Side-chain changes in a minibinder for a cysteine-rich bacterial domain

The site on this cysteine-rich small domain-containing protein from Eubacteriales poses a mixed chemical problem. A binder must cover aromatic and aliphatic side chains spread over loops and helices, while also satisfying exposed backbone groups and charges of both signs. All structures here are computed, and every binding outcome is a prediction from a modeled interface rather than a measurement.

Target sequence: MEKPYWEGKEYSYFSHKNCEYFPCHKGADPENFNCLFCYCPLYALGDKCGGNFRFTESGIKDCTECKLPHRRENFGYVTGKYSELAEIVRKQREK

Starting binder, 87 residues: GFLSNKEKKMAMLGINLLTMALRLYLLEPELSDEFDEVYDSLFEEGDYDKAFERMEKMIEKSKSKELREHFKKHFKRHKSNFFAIAQ

Structure prediction before any mutation:
């Protein structure tokens, strides 16, 4: 079996244990809590992110309960969406 | 490659900052110039300090108190993580 995409990539993980909010999701495992995606880039995908979210009455996406981007095994999933995000950016810049 | 592990992490957090600006722009399209300034700081100028300054300005220009409060919270934490990596 090939290794998971994150394995052997030192840059795939950053745990900011000195953060005053660490770990900032209730019930999260502090030994498997990736702060690289403290702001999750998939937030911009709205309801197509594949995570655990809800929308507030005003339409703000609330990801308080979502641990998907913080689990180390999901590094490849999150970074795999960068091409889709790049296309959205390119389209918006073309106007 | 030439990029150290530190530089790779910083580049990913730069992309994530851009997606923060993208989400705010999609919610408040009047901020298109501010979005472009964040983009240019990251990808034309390669200047992270300027990119974070421009993102903060973008958030402050939002006419929605709710959006400003939401994005200020995420911006503060994201900036803290970025500069912890950059040290």
């Amino acid at each position: 079996m090939e290794k998971p995409y994150w394995e052997g990539k030192e840059y795939s993980y950053f745990s900011h244990k000195n953060c005053e909010y660490f770990p900032c999701h209730k019930g999260a495992d502090p030994e498997n809590f990736n702060c690289l995606f403290c702001y999750c880039p998939l937030y911009a995908l709205g309801d197509k992110c594949g995570g655990n979210f809800r929308f507030t009455e005003s339409g703000i996406k609330d990801c308080t309960e979502c641990k998907l981007p913080h689990r180390r095994e999901n590094f490849g999933y999150v970074t795999g969406k960068y091409s889709e995000l790049a296309e959205i950016v390119r389209k918006q810049r073309e106007k | 490659g030439f990029l150290s592990n530190k530089e790779k992490k910083m580049a990913m957090l730069g992309i994530n900052l851009l997606t923060m600006a993208l989400r705010l722009y999609l919610l408040e399209p009047e901020l298109s110039d501010e979005f472009d300034e964040v983009y240019d700081s990251l990808f034309e100028e390669g200047d992270y300090d300027k990119a974070f300054e421009r993102m903060e300005k973008m958030i402050e220009k939002s006419k929605s108190k709710e959006l400003r409060e939401h994005f200020k919270k995420h911006f503060k934490r994201h900036k803290s993580n970025f500069f912890a990596i950059a040290q």

The binder meets the target through helices 1, 2 and 4. Names such as Y11 always denote target residues, while binder residues go by position. Each step is compared with the baseline, the best design up to that point.

Step 1 changes S to P at position 32 in helix 2, and F to M at 71 and A to M at 84 in helix 4. The first two residues graze K95 and Y39, respectively, and the alanine rests on H16. The predicted verdict is unchanged binding. The methionine at 84 also reaches F14, while the other two keep no steady contact.

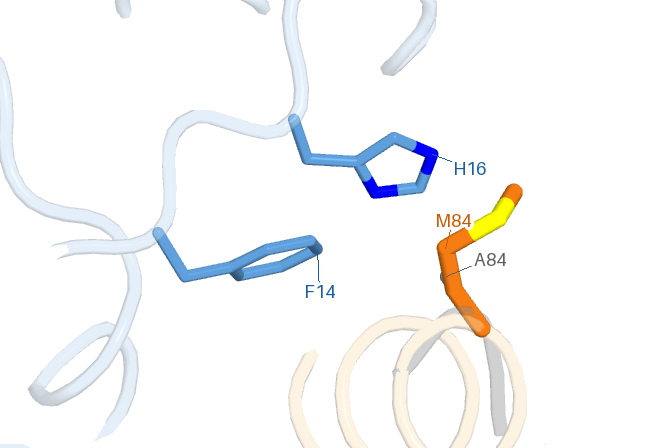
A to M at position 84 beside F14 and H16, with the old side chain gray, the new one orange and target residues blue. Only one of the repeated predictions is pictured each time, with dashes for its possible hydrogen bonds; only those that persist from model to model count as bonds in the text.

Step 2 changes N to Q at position 16 in helix 1, where asparagine hydrogen-bonds to Y82 and the L36 backbone and touches P41. As a result, predicted affinity falls. Glutamine keeps the L36 bond and meets F37 but loses the Y82 bond, suggesting that an extra methylene misplaces the amide.

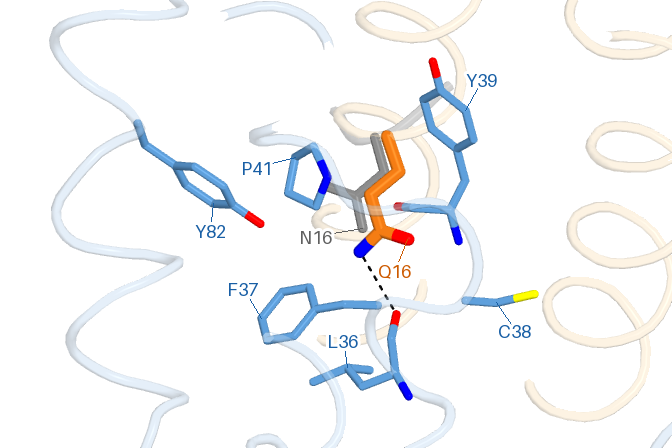
N to Q at position 16, with L36, F37, Y39, P41 and Y82.

Step 3 changes M to W at position 12 in helix 1, where methionine lies against Y11, L36 and F75. The change disfavors binding in the model. Tryptophan retains F75 but trades Y11 and L36 for T79 and Y82, probably because its rigid ring cannot follow the flexible chain's path.

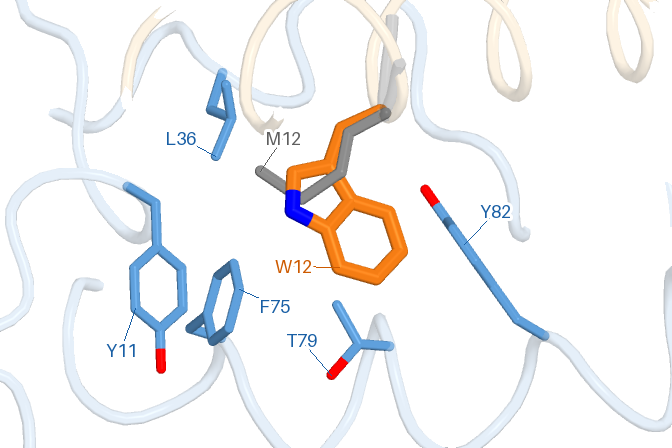
M to W at position 12, with Y11, L36, F75, T79 and Y82.

Step 4 changes N to K at position 81 in helix 4, where asparagine hydrogen-bonds to H16 and touches F14 and C38. Set against the baseline, the variant's predicted binding is indistinguishable. Lysine preserves these contacts and adds C19 and C35, so its longer reach appears tolerated but unrewarded.

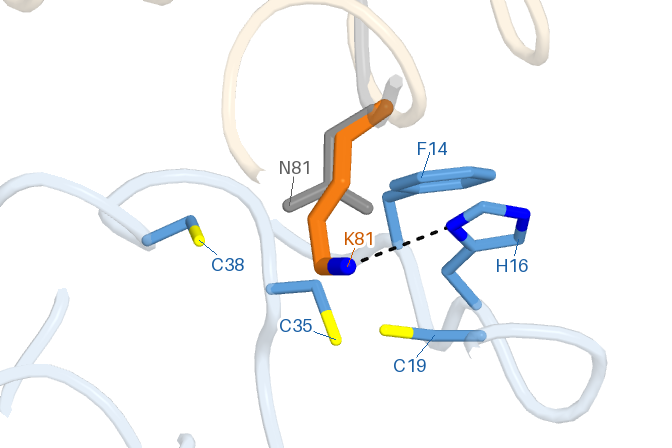
N to K at position 81, with F14, H16, C19, C35 and C38.

Step 5 changes R to P at position 23 in helix 1, where arginine rests on Y43 and A44. This produces equivalent predicted binding. Proline can strain a helix, but it touches the same two residues, suggesting that arginine's charge offers no net benefit.

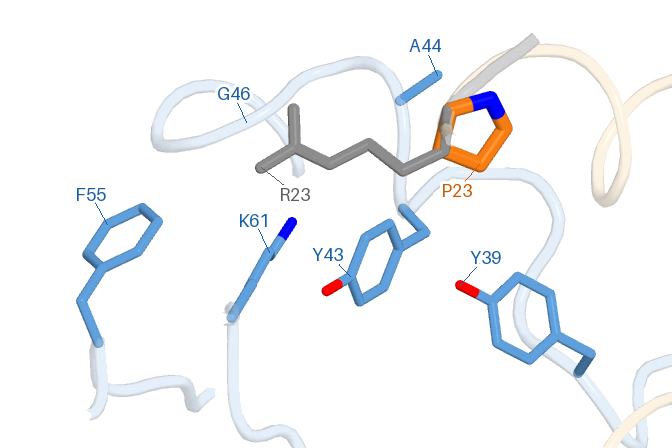
R to P at position 23, near Y39, Y43 and A44.

Step 6 changes K to E at position 8, M to F at 12 and Y to F at 25, all in helix 1. The lysine touches Y11, the methionine touches Y11, L36 and F75, and the tyrosine hydrogen-bonds to Q92. The combination compromises predicted affinity. Position 12 adds T79 and Y82, position 8 stays on Y11, and the Q92 bond disappears with the hydroxyl. A ring at 12 may again fit poorly, but no single cause is isolated.

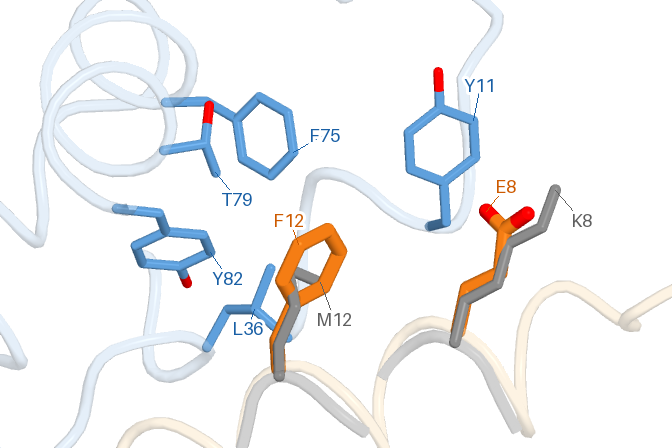
M to F at position 12 and K to E at 8, with Y11, L36, F75, T79 and Y82.

Step 7 changes S to L at position 32, R to Q at 77 and I to R at 85. The serine grazes K95, while in helix 4 the arginine lies on Y21 and the isoleucine on F14. The computed verdict is reduced binding. All three keep their partners, and position 77 adds C38. Placing a charge against F14 may be costly, though the contacts do not settle this.

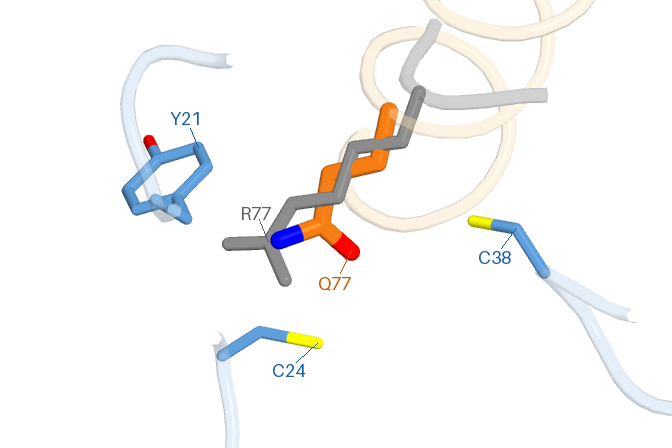
R to Q at position 77, with Y21, C24 and C38.

Step 8 changes E to Q at position 66 in helix 4, where glutamate hydrogen-bonds to S58 and touches I60. Predicted affinity is neither gained nor lost. Glutamine drops the bond and only brushes I60, implying that these contacts contribute little.

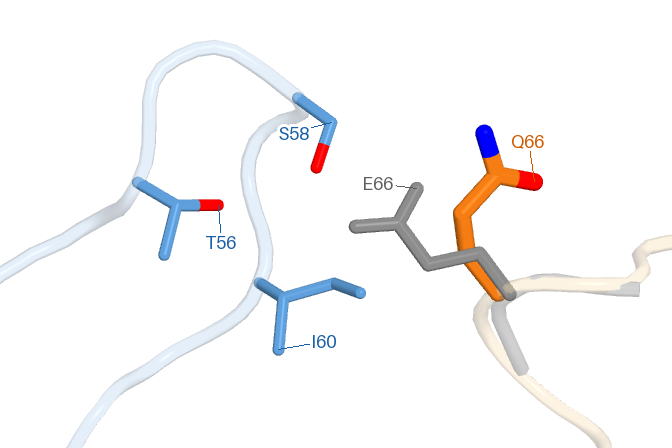
E to Q at position 66, with T56, S58 and I60.

Step 9 changes K to F at position 8, L to I at 18 and L to D at 26, helix 1 residues that touch Y11, V89 and Q92, respectively. Their joint influence on modeled binding is neutral. The first two contacts persist, while aspartate scarcely reaches Q92, so that end of the helix seems permissive.

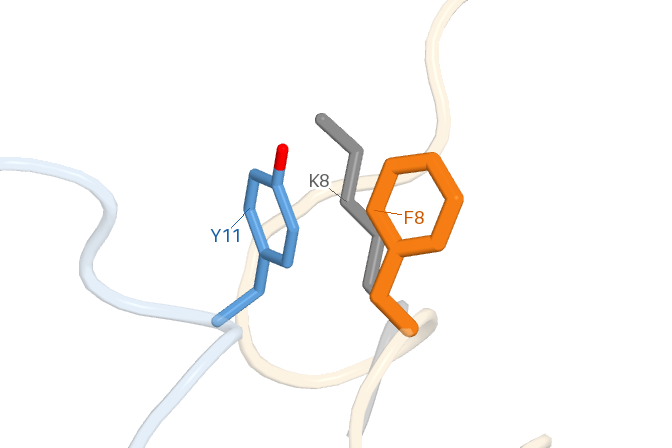
K to F at position 8, beside Y11.

Step 10 changes K to R at position 9 in helix 1. Lysine forms a salt bridge with E10, hydrogen-bonds to the Y13 backbone and touches Y11 and L36. The variant's predicted binding matches the baseline's. Arginine gives up the salt bridge but bonds to the backbone of E10, Y11 and Y13, apparently an even exchange.

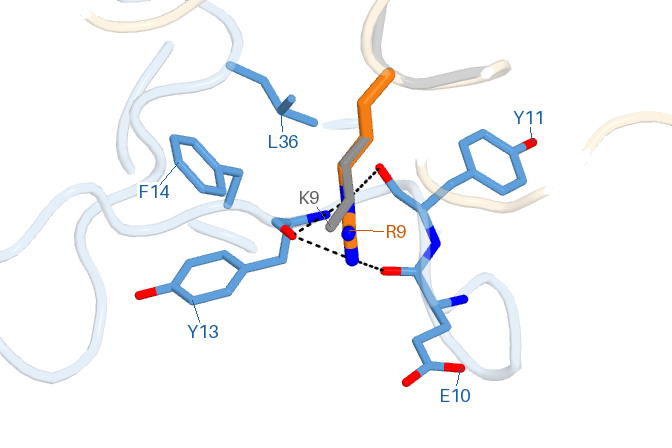
K to R at position 9, with E10, Y11, Y13 and L36.

Step 11 changes R to E at position 23, replacing the arginine on Y43 and A44. This produces tighter predicted binding, and the variant becomes the baseline. Glutamate stays on Y43 and hydrogen-bonds to the A44 backbone, while positions 16 and 19 shift onto Y39. Since proline also removes the positive charge without benefit, the new bond and the repacking are likelier explanations.

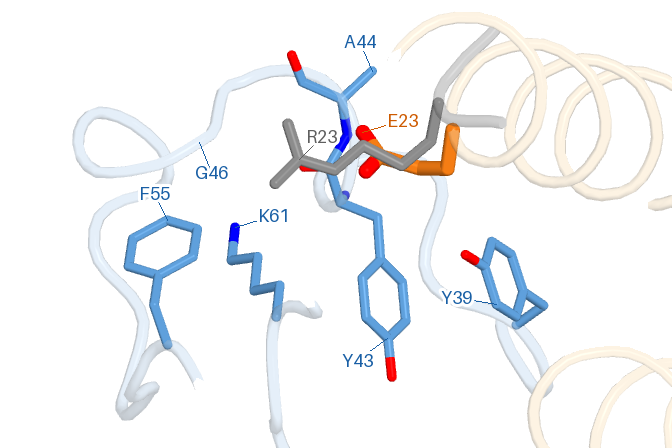
R to E at position 23, near Y39, Y43, A44 and K61.

Step 12 changes K to R at position 8, M to F at 20 and K to R at 76. The old residues touch Y11, touch Y39 and graze E20 and Y21, respectively. Together the changes lower predicted affinity. Positions 8 and 20 keep their partners, but 76 disengages, 19 leaves Y39 and 23 loses its A44 bond. The ring at 20 may disturb packing around Y39, though it is not tested alone.

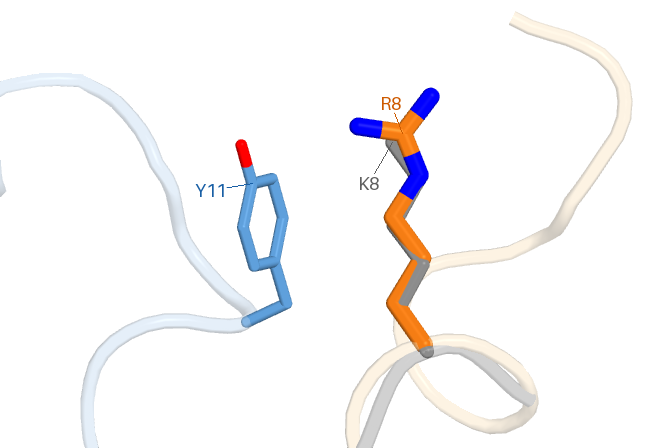
K to R at position 8, beside Y11.

Step 13 changes H to Y at position 70, R to E at 77 and S to R at 80, all in helix 4. The histidine touches I60, the arginine touches Y21 and the serine grazes H16. The model's verdict is reduced binding. Yet tyrosine hydrogen-bonds to Y43 and the K61 backbone, and the new arginine pairs with E20, so the contacts do not explain the loss.

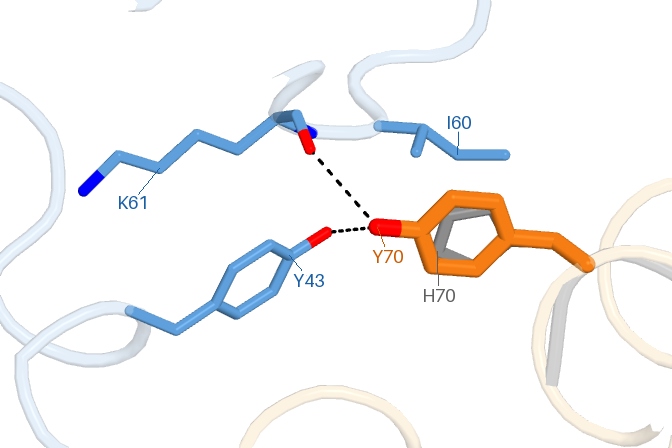
H to Y at position 70, with Y43, I60 and K61.

Step 14 changes K to M at position 8, where lysine lies on Y11. As a result, predicted affinity stays level. Methionine covers the same ring, suggesting that this contact needs a carbon chain more than a charge.

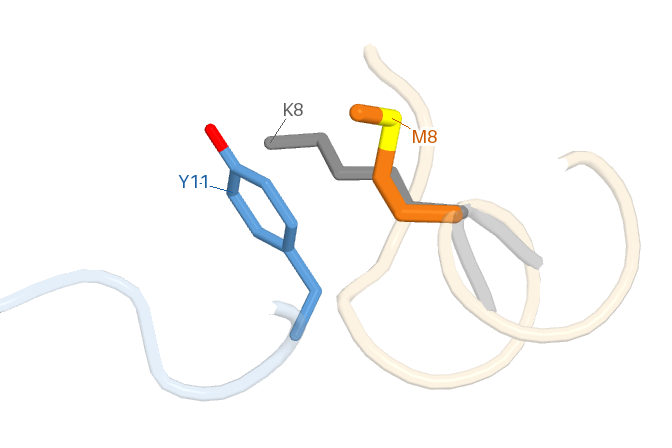
K to M at position 8, beside Y11.

Step 15 repeats K to R at position 9 on the current baseline, where lysine still pairs with E10 and touches Y11 and L36. The influence on computed binding is neutral. Backbone hydrogen bonds again appear to compensate for the lost salt bridge.

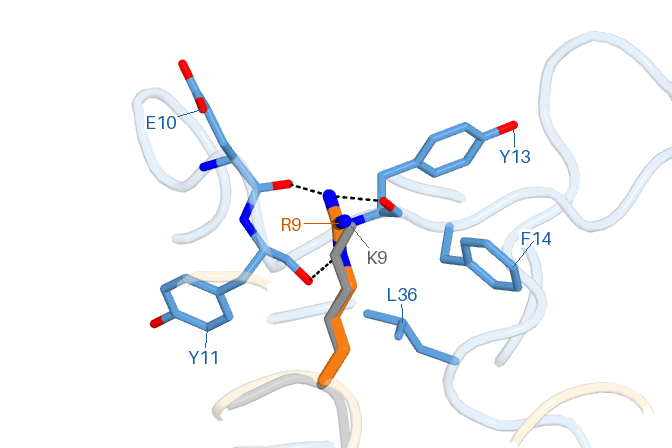
K to R at position 9, near E10, Y11, Y13, F14 and L36.

Step 16 repeats N to Q at position 16, where asparagine now hydrogen-bonds to the backbone of both L36 and Y39. Against the baseline, the variant's predicted binding is inferior. Glutamine keeps only the L36 bond and reaches F37 and P41, while position 23 loses its A44 bond. On both baselines, the longer amide seems unable to hold two partners.

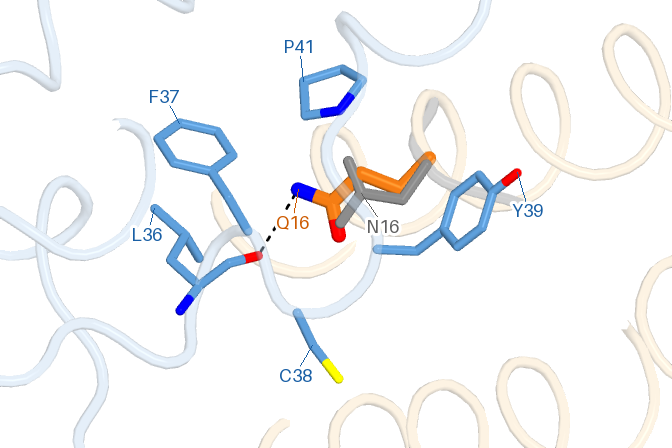
N to Q at position 16, with L36, F37, C38, Y39 and P41.

Step 17 changes K to Y at position 9, S to N at 80 and N to S at 81. The lysine pairs with E10, the serine grazes H16, and the asparagine bonds to H16 and touches C38. The set produces looser predicted binding. Tyrosine replaces the salt bridge with backbone bonds, position 81 keeps its bond but leaves C38, and the A44 bond disappears. Any of these could contribute.

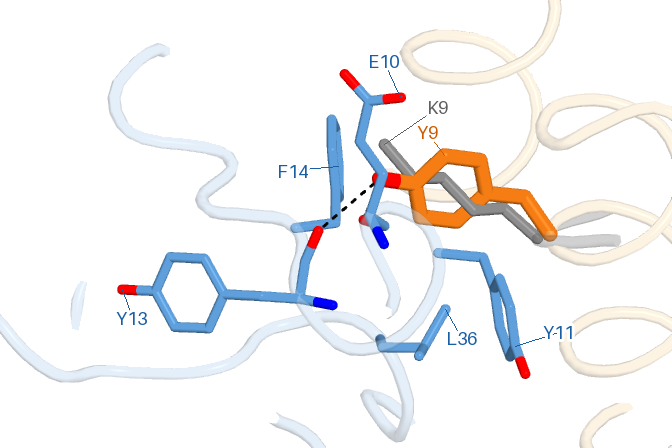
K to Y at position 9, with E10, Y11, Y13 and L36.

Step 18 changes K to M at position 8, K to R at 9 and E to Q at 23. The old residues lie on Y11, pair with E10 and bond to the A44 backbone, respectively. The combination boosts predicted affinity and is carried forward. Methionine stays on Y11, arginine bonds to the E10 and Y13 backbone, and glutamine gives up A44 to lie against Y39 and Y43. The first two changes are neutral singly, but glutamine is never tested alone, so the gain may come from its tyrosine packing or from the three acting together.

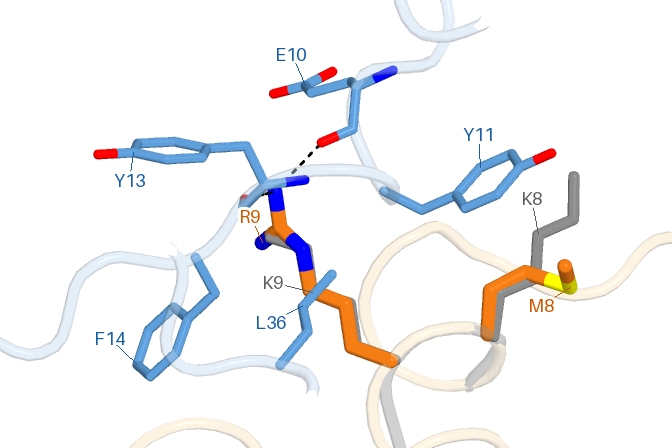
K to R at position 9 and K to M at 8, with E10, Y11, Y13 and L36.

This variant is the best overall, with M at position 8, R at 9 and Q at 23. Its modeled interface is confident, and it is predicted to bind far better than the starting design.

Final binder: GFLSNKEMRMAMLGINLLTMALQLYLLEPELSDEFDEVYDSLFEEGDYDKAFERMEKMIEKSKSKELREHFKKHFKRHKSNFFAIAQ

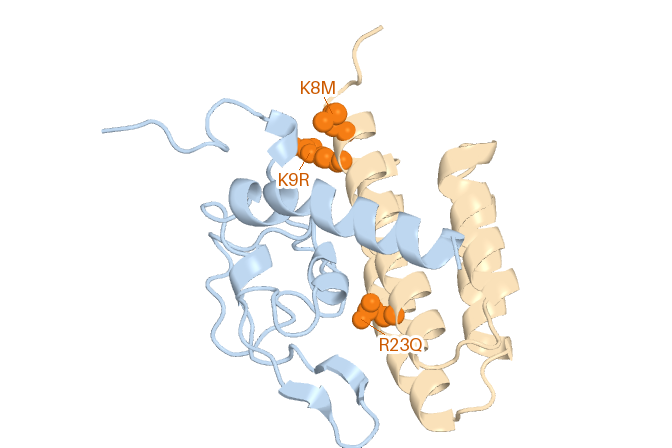
The final complex, with the target pale blue, the binder pale orange and side chains that differ from the start as orange spheres.

The predictions favor an interface centered on helix 1. Position 12 suits a flexible methionine among Y11, L36, F75 and Y82, and position 16 a short asparagine bonded to the L36 backbone. Position 23 does best with a medium-length polar residue beside Y43, either glutamate or, alongside methionine at 8 and arginine at 9, glutamine. Position 9 accepts either long cation, and position 8 tolerates varied side chains on Y11.

Helix 2 supplies aspartates at 36 and 40 that pair with R93, with aromatic residues at 35 and 39 packed nearby, although no step tests them. Helix 4 covers I60, Y21, H16 and F14, and added contacts there bring no predicted gain. The predictions argue against glutamine at 16 and tryptophan at 12, and less certainly against phenylalanine at 12 or 20. Throughout, fit appears to matter more than the number of target residues touched.